Biochemist: Which surface does this 70-residue minibinder cover on its target, the SUKH-4 immunity protein of Actinocatenispora thailandica?

Target: MFLANEGLPEQDLLVEYCDWQNVSSIDIGSNSFLSIGNAGDEILGIDTTTARVVAISRIDADIAYIASSVITFAALLEAFTRRYPFLPDKSGPDGFVHAADEFKSELQRIDASALSEDPGFWNDLLMDISIGDYCE

Starting binder: SKEERVFEAMEELIRRVIEDEIDFDEAIEELLDYIIELYPDDFQNPSARKNLAHILPYVLRFFLKLELSQ

Co-folded model of the target and the binder:
Amino acid sequence: MFLANEGLPEQDLLVEYCDWQNVSSIDIGSNSFLSIGNAGDEILGIDTTTARVVAISRIDADIAYIASSVITFAALLEAFTRRYPFLPDKSGPDGFVHAADEFKSELQRIDASALSEDPGFWNDLLMDISIGDYCE
Amino acid sequence: SKEERVFEAMEELIRRVIEDEIDFDEAIEELLDYIIELYPDDFQNPSARKNLAHILPYVLRFFLKLELSQ
């Protein structure tokens, strides 16, 4: 049983990687994706044609954009991890909104297309941050 | 573009692995170092480098398998 104040486990707040030696592909329509792990309840994938990082729904195979490449994805993950926990800098509900807005600006600097989908991976995360779901 | 340069570097590293000039782990490290040099603003913090190091083996292994299947 973990104590609440122990160090975080290995980087599984947003993503969990599978064993890299057992990498597999998933065909959806005419597109092929490299399955490398999980993003929440969805499959974390890499589009083998475009090199984009995506989340693939296990329910309907819908594809959500995450990053333009694994390079930008690595930087986006670091930006999240560095800012977590997202604490308000002022009292009241606007404090979490401000924290989300600062993260939003950094996401767009790293990957101009990160917020191209709404609903989408980062836009949904930003909503959750803005209501205080990532303050712990 | 930087993305094209990374892809070309990856292809060359895969060729070197196939020809036994370097091993797979060496190829990962060389590609990681090359990417960090190309994207210095994105990889100032060691944790971004660690994230990329976790991902690159999946990418390289896939393309290595693809090349060997020809």

Structural biologist: It covers the target's helical face from Val70 to Glu78, neighbouring strand residues such as Tyr17, Leu34 and Ile36, and the loop around Trp20, mainly with its third helix. All structures and outcomes here are model predictions, so experiments might show something different.

Biochemist: Would you expect V59T to help the binder engage the target?

Structural biologist: No, it should hinder engagement. Binder Val59, in helix 3, just grazes target Leu34, Ile46 and Val70, and threonine grazes only the latter two. Its hydroxyl probably suits these greasy surroundings poorly.

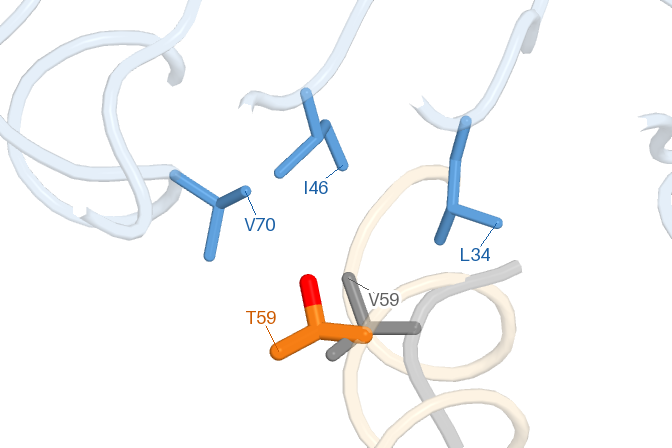
V59T near target Leu34, Ile46 and Val70, with the old side chain gray, the new one orange and target residues blue. These views use one predicted model apiece and draw its polar contacts as dashes; the text goes by what most predictions agree on, which may be fewer bonds.

Biochemist: Do F24Y, A48E and F63L together strengthen the binder's hold?

Structural biologist: No, predicted binding gets much weaker, and no reliable pose emerges. Beforehand, binder Phe24 in helix 2 rests on target Trp20, Ala48 in helix 3 meets target Glu78, and Phe63 has no steady partner. Placing glutamate beside Glu78 could cause repulsion, but no substitution can be blamed individually.

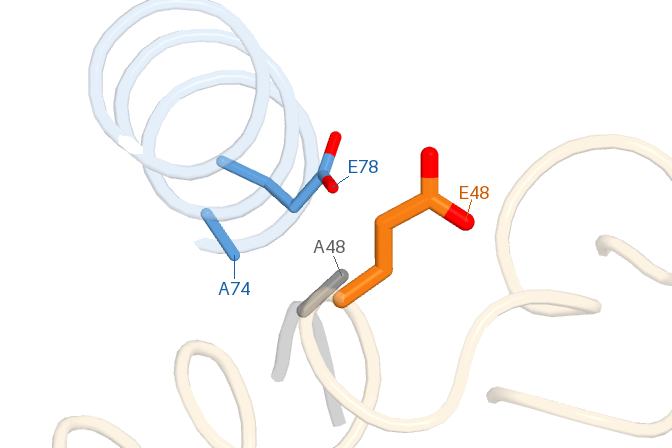
A48E with target Ala74 and Glu78.

Biochemist: Tell me plainly whether H54Q helps or harms binding.

Structural biologist: It is predicted to help, and this variant becomes the working design. Histidine and glutamine at this helix 3 position both lie against target Tyr17, so the contacts don't explain the gain. A flexible amide may simply fit more comfortably.

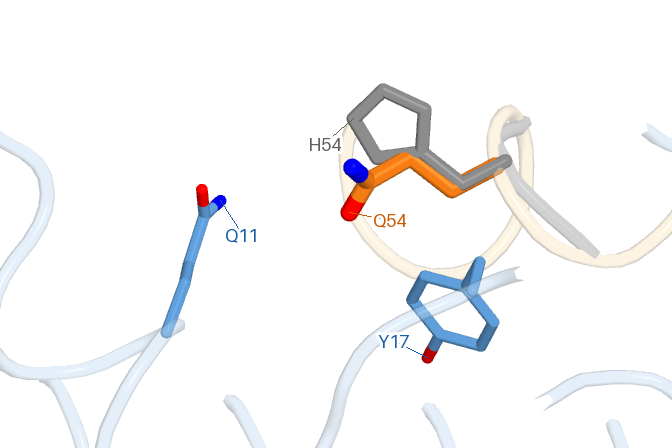
H54Q with target Gln11 and Tyr17.

Biochemist: Is binding diminished in the variant with N45T, N51I and R61M?

Structural biologist: Yes, the prediction has it diminished. In the binder's loop, Thr45 keeps asparagine's hydrogen bond to target Glu78 but loses the packing. In helix 3, Ile51 cannot reproduce asparagine's bond to the target's Ala74 backbone, and Met61 keeps target Trp20 but gives up arginine's bond to the Gln21 backbone. Those lost polar links may matter, though their effects can't be separated.

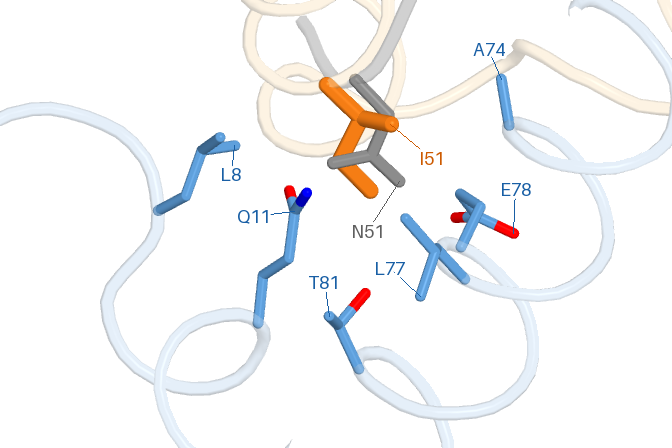
N51I with target residues including Ala74, Leu77 and Glu78.

Biochemist: Would you classify binding with Y58A as increased, decreased or unchanged?

Structural biologist: Decreased, sharply, in the model. Binder Tyr58, in helix 3, nestles among target Tyr17, Cys18, Trp20, Val23 and Ile36, and hydrogen-bonds to the Cys18 backbone. Alanine reaches only Val23, presumably leaving a largely hydrophobic pocket empty.

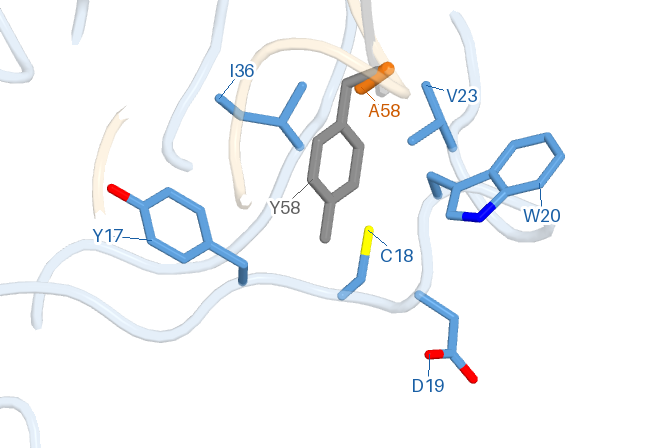
Y58A with target Tyr17, Cys18, Asp19, Trp20, Val23 and Ile36.

Biochemist: Is R61Y favourable or unfavourable for binding?

Structural biologist: Neither; the prediction looks neutral, so the working design keeps Arg61. Tyrosine loses the hydrogen bond to the target's Gln21 backbone but still lies against Trp20 and Gln21. Its ring may make up for the bond, and a positive charge seems dispensable here.

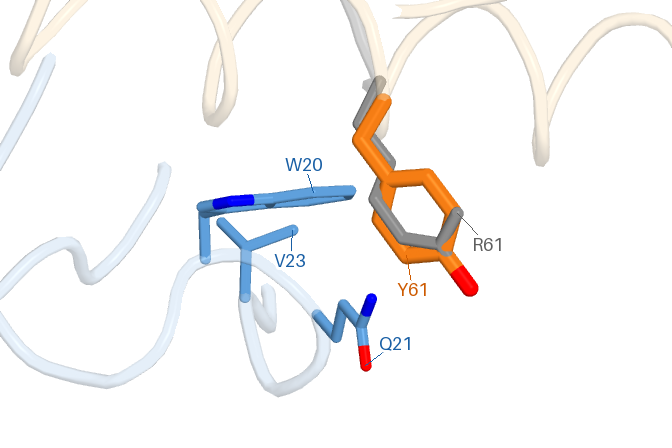
R61Y with target Trp20, Gln21 and Val23.

Biochemist: Would you expect R61A to help engagement?

Structural biologist: No, it should hinder it. Alanine still touches target Trp20 but loses Gln21 altogether, and binder Tyr58 slips off target Tyr17 while gaining a bond to the Trp20 backbone. Comparing this with tyrosine, I infer that position 61 benefits from reaching both Trp20 and Gln21.

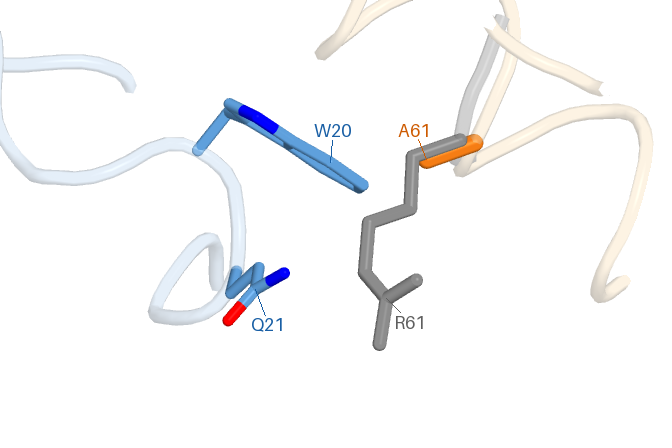
R61A with target Trp20 and Gln21.

Biochemist: Does F62A strengthen the hold on the target?

Structural biologist: No, computed binding gets far weaker. Binder Phe62, in helix 3, covers target Leu34 and Thr48, whereas alanine touches Val23 and Leu34. Contacts shift elsewhere too, with binder Asp42 leaving target Ala75 and binder Asn51 leaving target Leu77. The ring probably helps seat the whole helix.

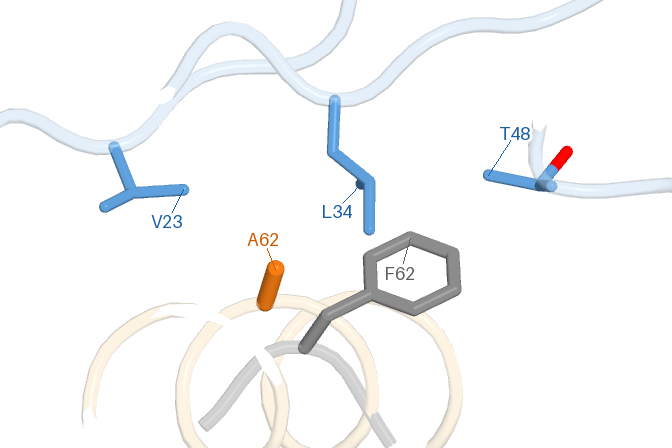
F62A with target Val23, Leu34 and Thr48.

Biochemist: Does V59S help or harm?

Structural biologist: It harms predicted binding. In the working design, Val59 sits against target Val70, while serine only brushes Ile46 and Val70. Binder Phe24 also loses target Trp20, although binder Asp42 gains a salt bridge to target Arg109. As with threonine, a hydroxyl seems a poor exchange for valine's nonpolar surface.

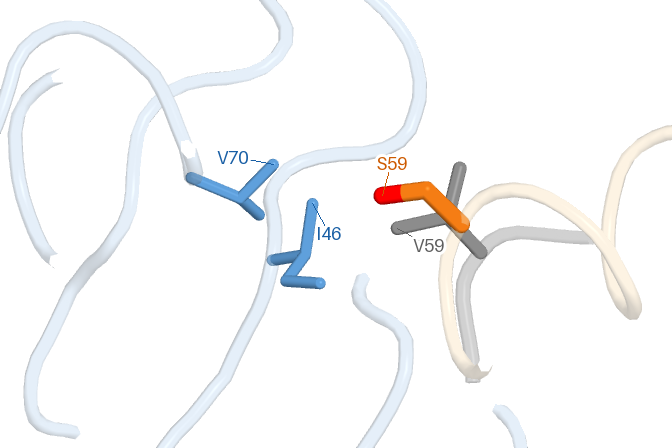
V59S with target Ile46 and Val70.

Biochemist: Is binding diminished when K50R, Y58F and F62Y come together?

Structural biologist: No, it is predicted to be greatly enhanced, and all three enter the working design. Binder Phe58 gives up the hydrogen bond to target Cys18, but retains the pocket and adds target Asp19. Binder Tyr62 covers target Leu34 and Thr48 as phenylalanine does. Earlier in helix 3, Lys50 skims target Gln11, while Arg50 has no steady partner. The pocket may prefer a ring without a hydroxyl, but these small changes neither explain so large a gain nor single out its source.

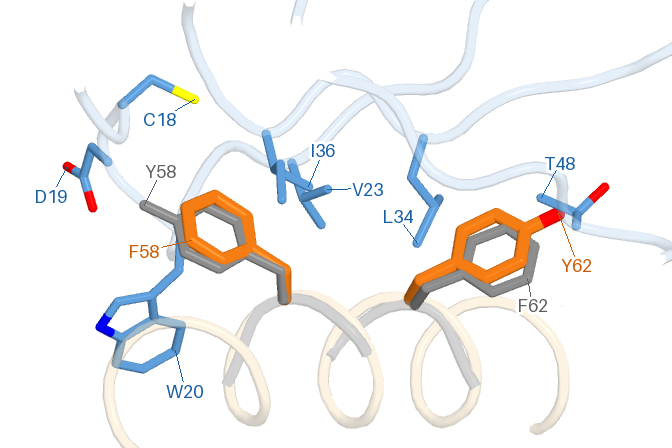
Y58F and F62Y with target residues including Cys18, Trp20, Leu34 and Thr48.

Biochemist: With L52A, L56V and Y62R, is binding increased, decreased or unchanged?

Structural biologist: Greatly decreased in the prediction, with no trustworthy placement of the binder. In the working design's helix 3, Leu52 meets target Val70 and Ala74, Leu56 has no consistent target contact, and Tyr62 covers target Leu34 and Thr48. Shrinking both leucines and swapping a ring for a charge plausibly strips away hydrophobic packing, though each one's share is unknown.

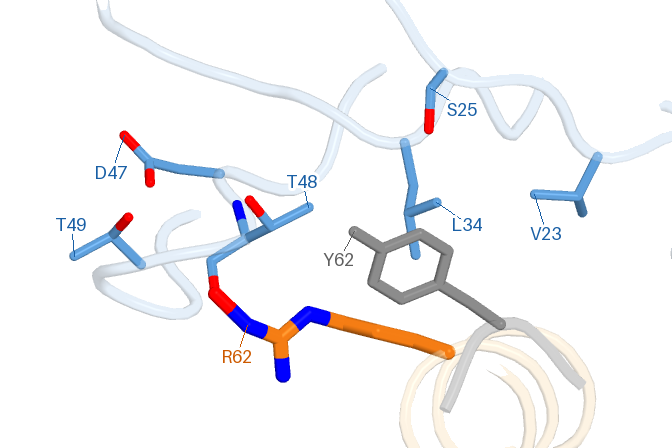
Y62R with target residues including Val23, Leu34 and Thr48.

Biochemist: Is L52K favourable or unfavourable?

Structural biologist: Strongly unfavourable, as modelled, and the binder finds no dependable pose. Leucine offers a nonpolar surface to target Val70 and Ala74. Lysine would probably bury a charge there with nothing to neutralise it.

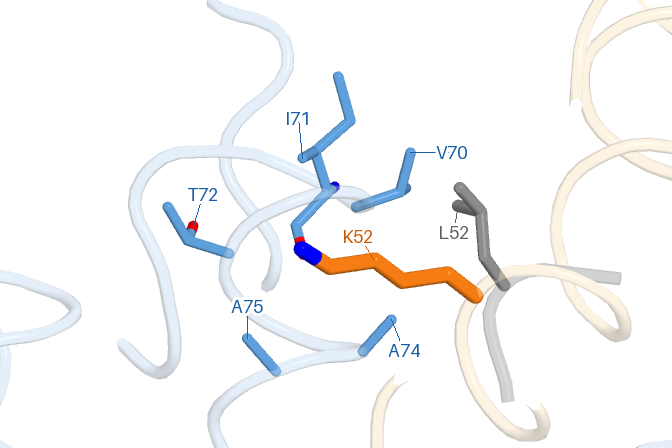
L52K, laid onto the earlier design's pose, with target residues including Val70, Ile71 and Ala74.

Biochemist: Would you expect Q54Y to improve engagement?

Structural biologist: No, it should hinder it. Tyrosine rests on target Tyr17 just as glutamine does, so the contacts offer no explanation. Since histidine also trails glutamine, this position may prefer a flexible polar chain to a ring.

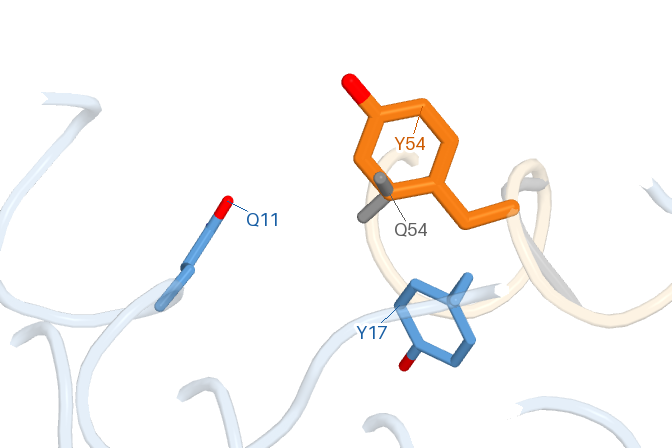
Q54Y with target Gln11 and Tyr17.

Biochemist: Does F58W strengthen the binder's grip?

Structural biologist: No, predicted binding gets much weaker. Tryptophan keeps most of phenylalanine's partners and reaches target Ser35, but loses target Tyr17. Binder Arg61 also loses its bond to the target's Gln21 backbone. The pocket appears sized for a single ring, with alanine too small and tryptophan too bulky.

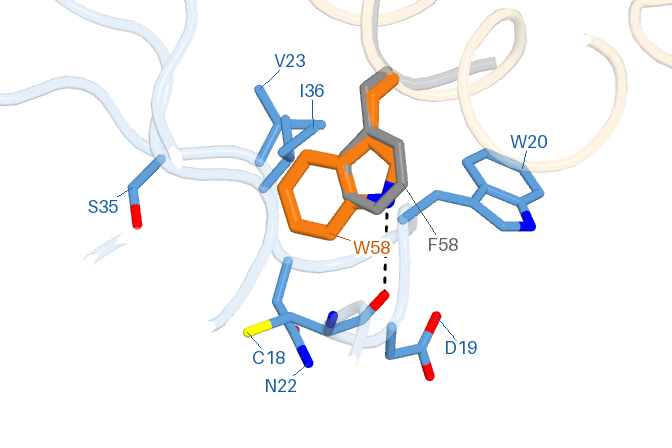
F58W with target residues including Trp20, Val23, Ser35 and Ile36.

Biochemist: Plainly, does I55L help or harm?

Structural biologist: It helps in the prediction, and joins the working design. From the middle of helix 3, leucine keeps isoleucine's contacts with target Tyr17, Val70 and Phe73, and adds Ala74. Binder Val59 takes up target Val70 as binder Leu52 leaves it, and binder Asp42 forms a salt bridge with target Arg109. Branching farther from the backbone may fit this hydrophobic patch better.

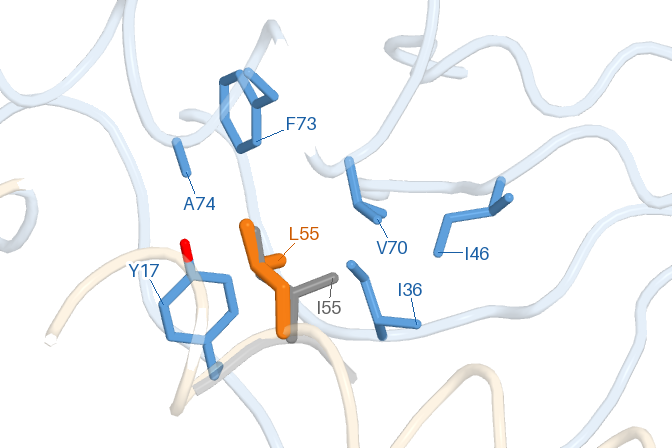
I55L with target residues including Tyr17, Val70, Phe73 and Ala74.

Biochemist: Is binding diminished in the K65D variant?

Structural biologist: No, predicted binding stays about the same, and the working design keeps lysine. Binder Lys65, late in helix 3, hydrogen-bonds to the target's Val23 backbone, whereas aspartate makes no lasting contact. That bond probably contributes little.

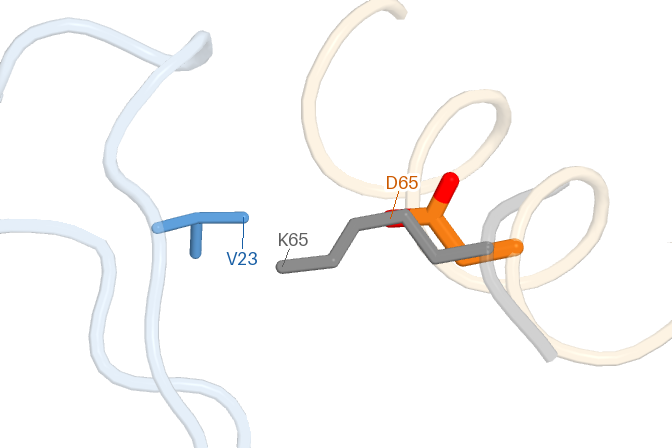
K65D with target Val23.

Biochemist: Which design comes out best overall?

Structural biologist: The one carrying K50R, H54Q, I55L, Y58F and F62Y. It is predicted to bind far better than the starting binder, with a confidently modelled interface in which its Gln54 also hydrogen-bonds to target Gln11.

Final binder: SKEERVFEAMEELIRRVIEDEIDFDEAIEELLDYIIELYPDDFQNPSARRNLAQLLPFVLRYFLKLELSQ

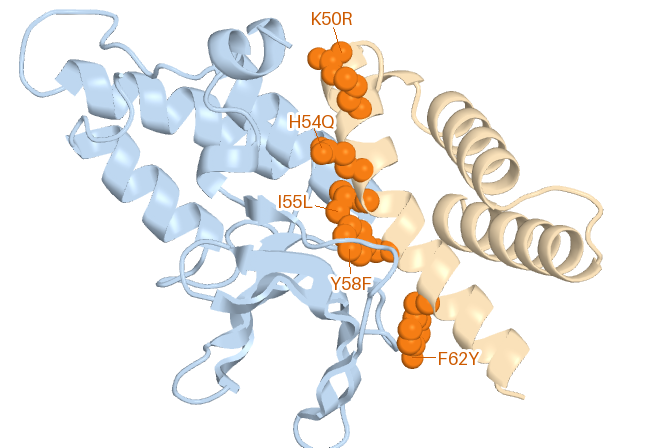
The whole final complex, with the target pale blue, the binder pale orange and side chains that differ from the start as orange spheres.

Biochemist: So what does this target want from a binder?

Structural biologist: The predictions favour a hydrophobic face on helix 3. That means a single aromatic ring at binder position 58 for the pocket beside target Trp20, another at 62 over target Leu34 and Thr48, and leucines at 52 and 55 with valine at 59 around target Val70 and Ala74. Around that face they favour glutamine at 54 and a long side chain, arginine or tyrosine, at 61, while 65 tolerates either charge. They disfavour alanine at 58, 61 or 62, tryptophan at 58, a ring at 54, a small hydroxyl-bearing residue at 59 and lysine at 52.